# Designing a minibinder against phage tail protein E

Target sequence: MSVNPAQQIKQDLGVQTIVTLKYPVRLATGETLQKVTVRRPKVGDLRAVMHIENEAEQGLMLVSRVTGLVPEDLDELDLKDLEALQATFRTEEEAV

Starting binder sequence: SERELVELMREEGVDVEAILEQVEALKEEARRDPNNPQFYMDVIDRLAPYVSVYLLLQILQFLQRLRRDKGMSQEEALSVLEEVVREAQ

Modelled complex:
Amino acid sequence: MSVNPAQQIKQDLGVQTIVTLKYPVRLATGETLQKVTVRRPKVGDLRAVMHIENEAEQGLMLVSRVTGLVPEDLDELDLKDLEALQATFRTEEEAV
Amino acid sequence: SERELVELMREEGVDVEAILEQVEALKEEARRDPNNPQFYMDVIDRLAPYVSVYLLLQILQFLQRLRRDKGMSQEEALSVLEEVVREAQ
């Protein structure tokens, strides 16, 4: 598979959750973000963030990895919407 | 919190004996190398077969809090985790 589209398709083969933001945000690109696709976190995502000692920053980086949103854009989210994104990790694990 | 972590372990029905063996091995490594820069990676590597990804995240954050907020060494934090795992039995 090609690096560009195949890698994105490969990363999206798992179960994905779409979160509709209650408070849409303007991205650094100028676009307005209303819905966020969240993939399931993997062990490799944990490995990538555990060098970060600040728990809040660690959680934001994990969300960044599973949503594809850069940290600057995540900083603009309403707290309730961030909580909704993080809750997708718990809901899917608890449902299993 | 310790109580929440115990409840998660019970709900998932984790293999307590297997986890205790891995935690003891981690403690021995922490005694030999108290400033192991791979500490959290070693925790991930040893525990990932026995717990869900969500529970593993909770364990990692629990250890980080003990070390950051209480100033515990790697071995001391693992000893607390060991107590939590035993209680989930």

All structures and binding changes described here are computed predictions, not measurements.

## Mutant 1

The starting binder is the first template, the design to beat. It receives asparagine in place of Met41 and alanine in place of Leu60, residues that pack against target Arg47 and Met50, respectively. Predicted affinity is compromised. No reliable pose emerges, and the template is kept. Both mutations remove nonpolar surface, so either could be responsible.

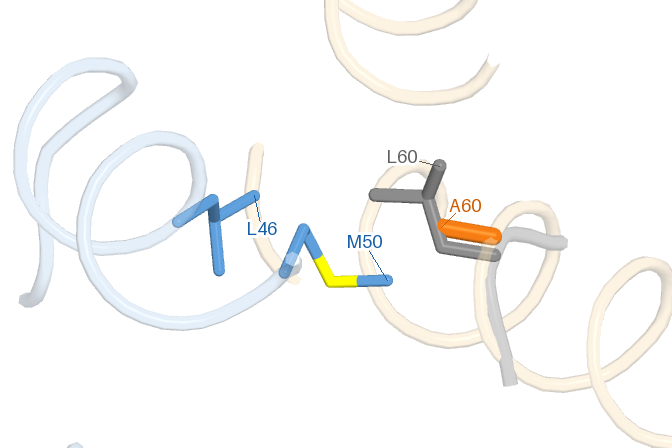
Alanine in place of Leu60 near target Leu46 and Met50, with the old side chain gray, the new one orange and target residues blue. In every panel, a dashed line is a polar contact in that particular model; the text counts only contacts that most of the models share.

## Mutant 2

This mutant has asparagine in place of Asp45, which forms a salt bridge with target Arg47, and phenylalanine in place of Leu56, which rests on target Leu46. Modelled recognition of the target is poorer than the template's. The binder's placement becomes uncertain, perhaps through the lost charge, the bulkier ring or both.

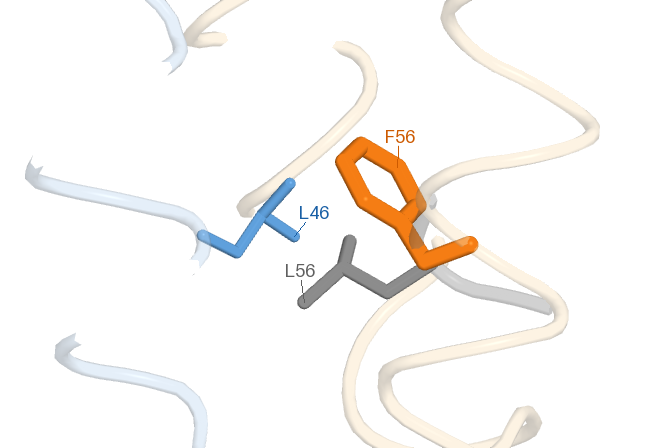
Phenylalanine in place of Leu56, beside target Leu46.

## Mutant 3

Asparagine in place of Asp45, the partner of target Arg47, is now tested alone. Predicted affinity goes down, and the complex is poorly defined. Asparagine has nearly the shape of aspartate but no charge, which suggests that the salt bridge itself matters.

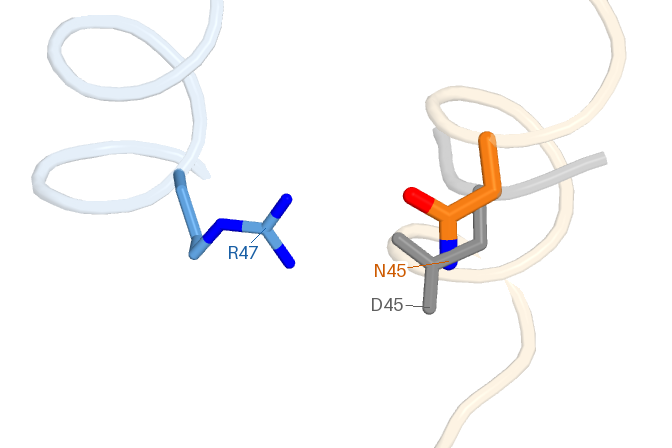
Asparagine in place of Asp45, beside target Arg47.

## Mutant 4

Leucine goes in place of Ala48, which grazes target Val43, and lysine in place of Arg68, which bridges to target Glu55 and hydrogen-bonds to the backbone of target Glu53. The result is poorer predicted binding, with no dependable pose. Lysine keeps the charge but may not serve both partners as arginine's broad guanidinium group does. Crowding by the leucine is also possible.

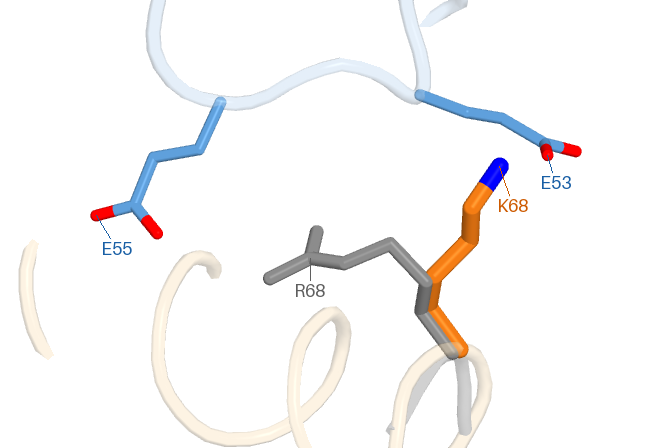
Lysine in place of Arg68, overlaid on the template's pose near target Glu53 and Glu55.

## Mutant 5

Leucine goes in place of Met72, a loop residue with no lasting target contact. Predicted affinity is essentially unaltered. The leucine also stays clear of the target, which probably explains the neutral result, and the template retains methionine.

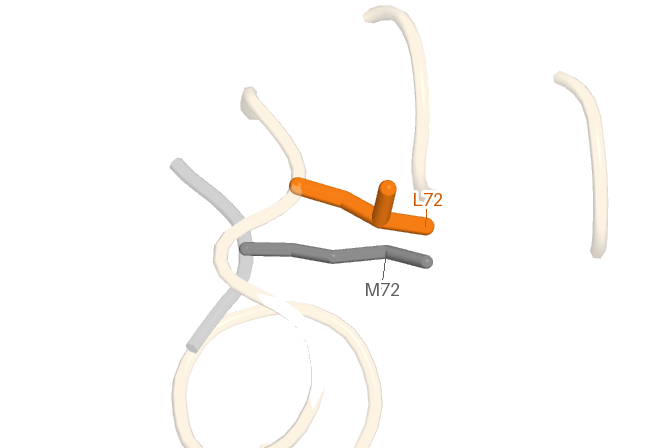
Leucine in place of Met72, with no target residue close enough to draw.

## Mutant 6

Tyrosine goes in place of Leu60, which lies against target Met50. Computed recognition is poorer than the template's, and no clear binding mode appears. The site may suit leucine's size and shape better than a long, rigid ring with a polar tip.

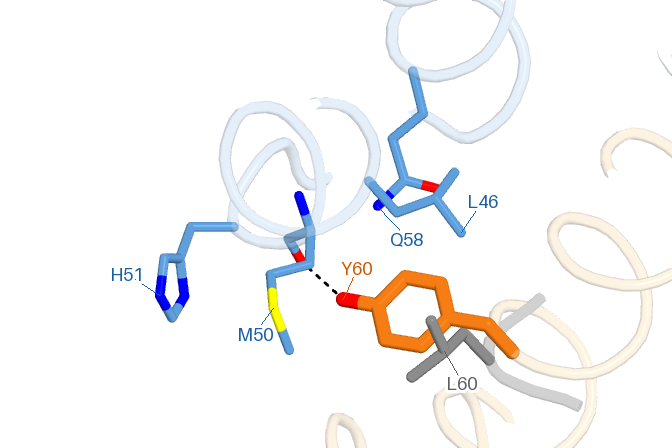
Tyrosine in place of Leu60, among target Leu46, Met50, His51 and Gln58.

## Mutant 7

Arginine goes in place of Glu83, which sits in helix 5 without a persistent target contact. Predicted affinity goes up, and this mutant becomes the template. The arginine finds no regular partner on the target either, so direct contacts do not explain the gain.

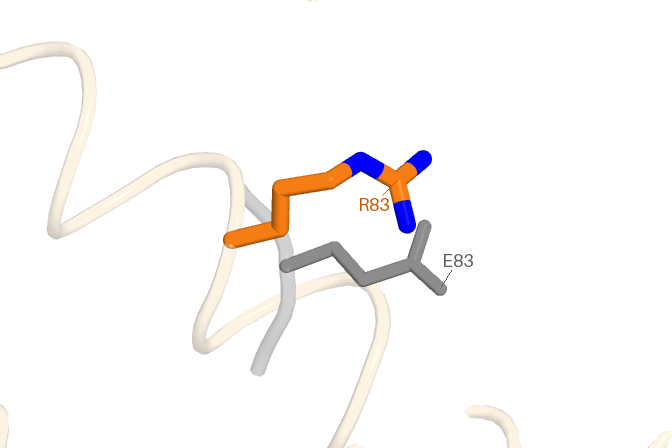
Arginine in place of Glu83, with no target residue close enough to draw.

## Mutant 8

Helix 4 receives alanine in place of Gln61 and arginine in place of Gln64. Both glutamines hydrogen-bond to target Gln58, and they lean on target Glu55 and Met50, respectively. The outcome is far poorer predicted binding, without a settled pose. Alanine's side chain cannot hydrogen-bond and arginine's can only donate, so the pair may dismantle the network around target Gln58.

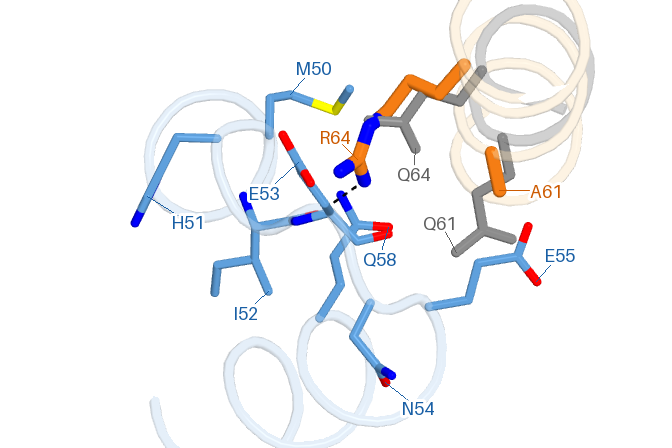
Alanine in place of Gln61 and arginine in place of Gln64, near target Met50, Glu55 and Gln58.

## Mutant 9

Leucine goes in place of Glu11, which brushes target Glu93, and arginine in place of Gln61, which contacts target Glu55 and Gln58. Expected affinity is about the same, and neither mutation is kept. The leucine only skims target Glu94. The arginine preserves both the packing on target Glu55 and the hydrogen bond to target Gln58, apparently standing in for glutamine.

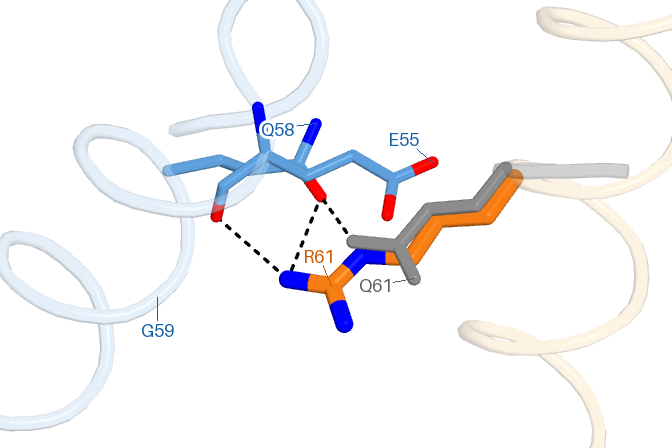
Arginine in place of Gln61, near target Glu55, Gln58 and Gly59.

## Mutant 10

This mutant has asparagine in place of Ile44, which packs against target Leu46 and Arg47, and isoleucine in place of Leu60, which meets target Met50. Modelled recognition is far poorer than the template's, and the binder cannot be placed reliably. A polar amide in a nonpolar contact is a plausible cause, although isoleucine's different branching may also fit badly.

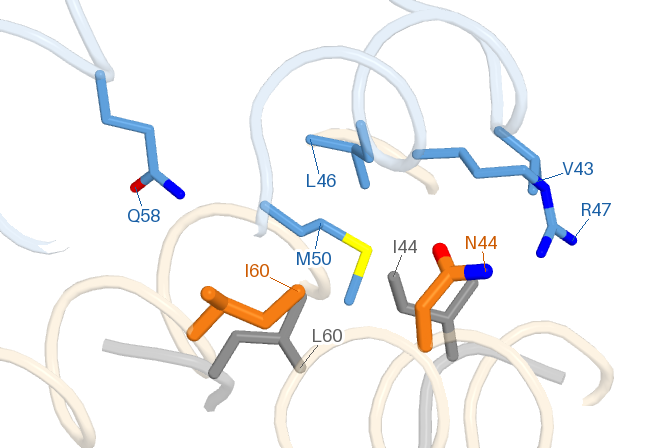
Asparagine in place of Ile44 and isoleucine in place of Leu60, near target Leu46, Arg47 and Met50.

## Mutant 11

Arginine goes in place of Tyr54, which lies against target Phe89 and Arg90. Predicted affinity drops steeply, leaving the pose in doubt. The mutation probably both removes aromatic packing and sets a positive charge beside the target's arginine.

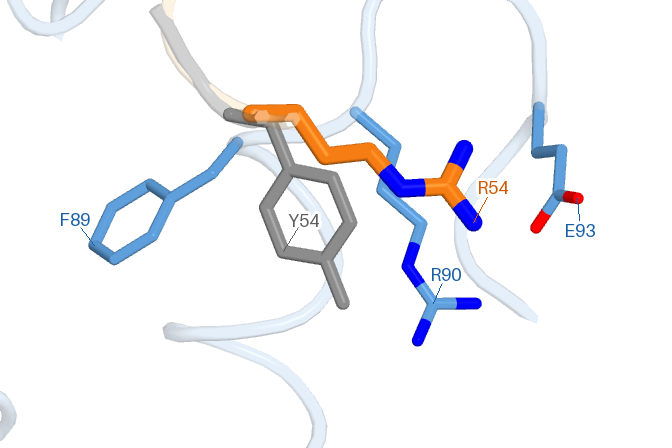
Arginine in place of Tyr54, overlaid on the template's pose near target Phe89, Arg90 and Glu93.

## Mutant 12

Alanine goes in place of Leu56, one of the binder residues surrounding target Leu46. The result is poorer predicted binding, with no well-defined complex. A methyl group is probably too short to maintain this hydrophobic contact.

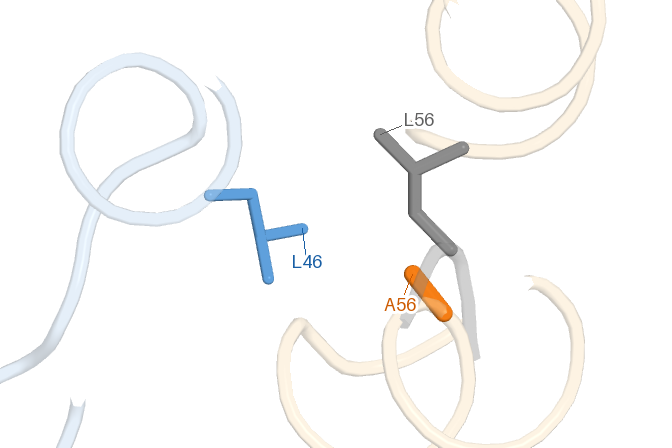
Alanine in place of Leu56, beside target Leu46.

## Mutant 13

Tryptophan goes in place of Leu57, which touches target Leu46, and arginine in place of Lys70, which has no stable target contact. Predicted affinity is greatly improved, and both mutations enter the template.

The tryptophan still meets target Leu46, reaches target Gly59, Leu62 and Phe89, and hydrogen-bonds to target Gln58. Nearby, binder Arg65 takes over from binder Gln61 in packing against target Glu55. The large indole ring seems to fill a hollow that leucine leaves partly empty, while its NH group offers a hydrogen bond. Binder Arg70 remains off the interface, so tryptophan is the likelier cause, although this mutant does not separate the two.

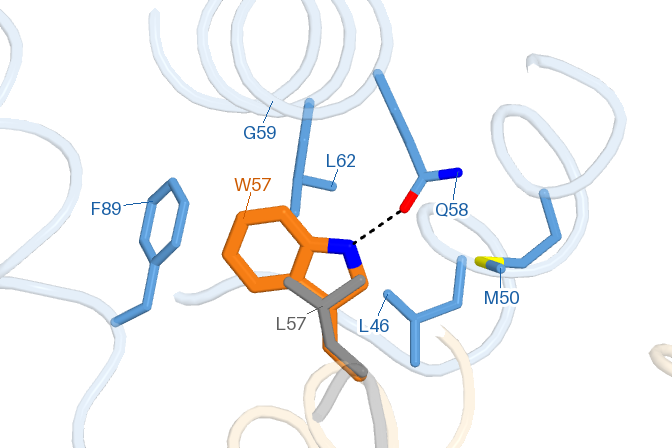
Tryptophan in place of Leu57, among target Leu46, Gln58, Gly59, Leu62 and Phe89.

## Mutant 14

Proline goes in place of Val53, which packs against target Pro41, Lys42 and Leu46, and tyrosine in place of Trp57, which makes the contacts just described. Computed recognition is far poorer than the template's, and no convincing pose remains. Proline may distort helix 4, the smaller ring may underfill the hollow, or both.

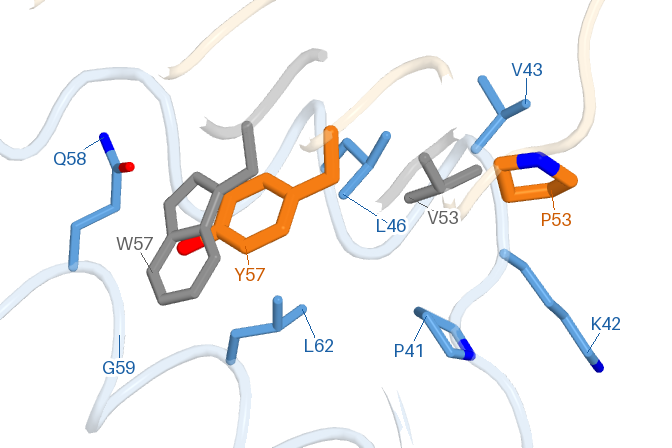
Proline in place of Val53 and tyrosine in place of Trp57, near target Pro41, Lys42, Leu46 and Leu62.

## Mutant 15

This mutant has lysine in place of Asp45 and valine in place of Arg68, the salt-bridge partners of target Arg47 and Glu55, respectively. Predicted affinity falls sharply, and the binding geometry is unresolved. Neither bridge can form with these side chains, and the lysine may also repel target Arg47.

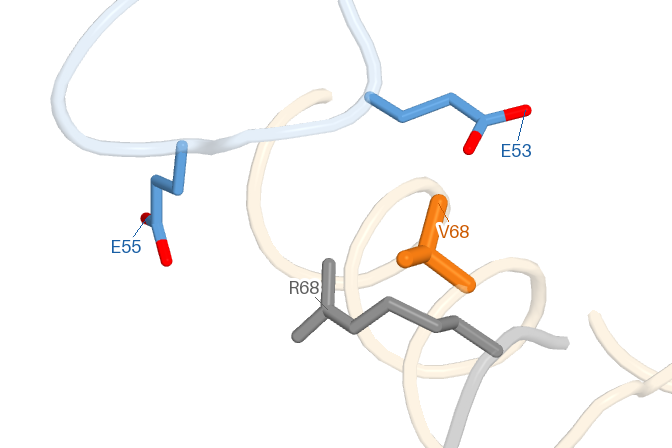
Valine in place of Arg68, near target Glu53 and Glu55.

## Mutant 16

Glutamine goes in place of Trp57, which spans target Leu46, Gly59, Leu62 and Phe89 and hydrogen-bonds to target Gln58. The outcome is far poorer predicted binding, with no trustworthy pose. Glutamine can still donate a hydrogen bond, so this single mutation points to the broad nonpolar ring as what the site needs.

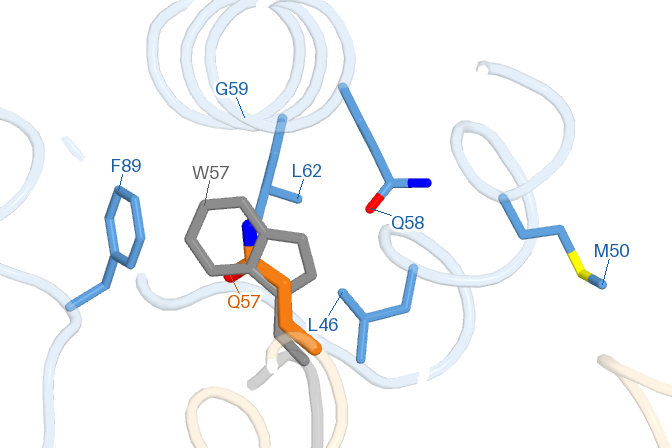
Glutamine in place of Trp57, among target Leu46, Gln58, Gly59, Leu62 and Phe89.

## Mutant 17

Methionine goes in place of Tyr40, now only lightly touching target Met50, and histidine in place of Gln61, which hydrogen-bonds to target Gln58. Predicted affinity is severely compromised.

The methionine makes no consistent contact, while the histidine keeps the hydrogen bond and packs against target Glu55. Elsewhere, binder Gln64 loses its packing on target Met50 and its bond to target Gln58, and binder Arg68 trades its salt bridge with target Glu55 for packing on target Glu53. These indirect losses may explain the result, and either mutation could cause them.

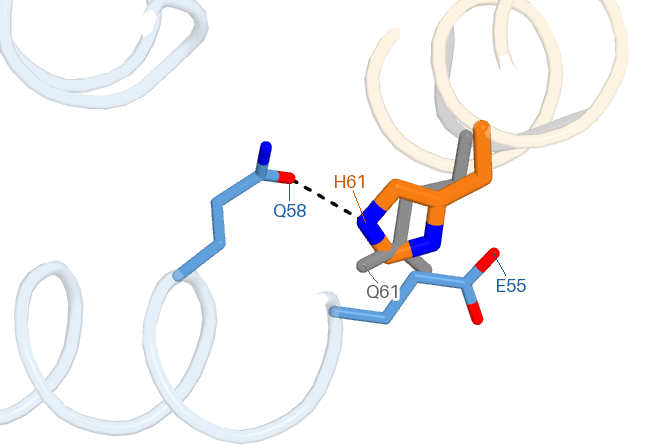
Histidine in place of Gln61, near target Glu55 and Gln58.

## The resulting design and what the target favors

The best design is mutant 13, which is predicted to bind far better than the start. It carries tryptophan in place of Leu57, arginine in place of Lys70 and arginine in place of Glu83.

Final binder sequence: SERELVELMREEGVDVEAILEQVEALKEEARRDPNNPQFYMDVIDRLAPYVSVYLLWQILQFLQRLRRDRGMSQEEALSVLERVVREAQ

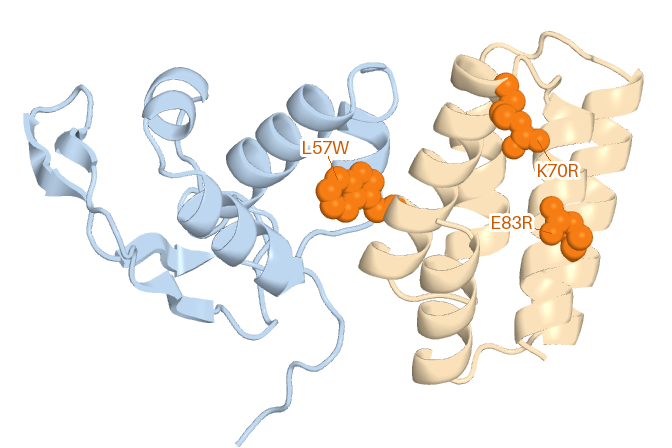
The final complex, with the target pale blue, the binder pale orange and side chains that differ from the start as orange spheres.

The predictions favor a hydrophobic core around target Leu46 and Met50, supplied by binder helices 3 and 4. On the binder, position 57 does best with tryptophan, supported by aliphatic Ile44, Val53, Leu56 and Leu60. Aromatic binder Tyr54 extends this surface to target Phe89 and Arg90.

Around the core, they favor matched polar groups: an acid at binder position 45 for target Arg47, arginines at 65 and 68 for target Glu55, and glutamines at 61 and 64 for target Gln58. Arginine appears tolerated at 61, at least in an earlier template. Binder Glu11 also pairs with target Arg90 in the final complex, though the value of that bridge is untested, and binder Arg83 helps for reasons the contacts do not reveal.

Single mutations argue against neutralizing binder position 45, placing arginine at 54, shrinking 56, replacing the ring at 57 with a polar amide, or enlarging 60 to tyrosine. Paired mutations warn, less specifically, against making the core polar or disturbing the network around target Glu55 and Gln58.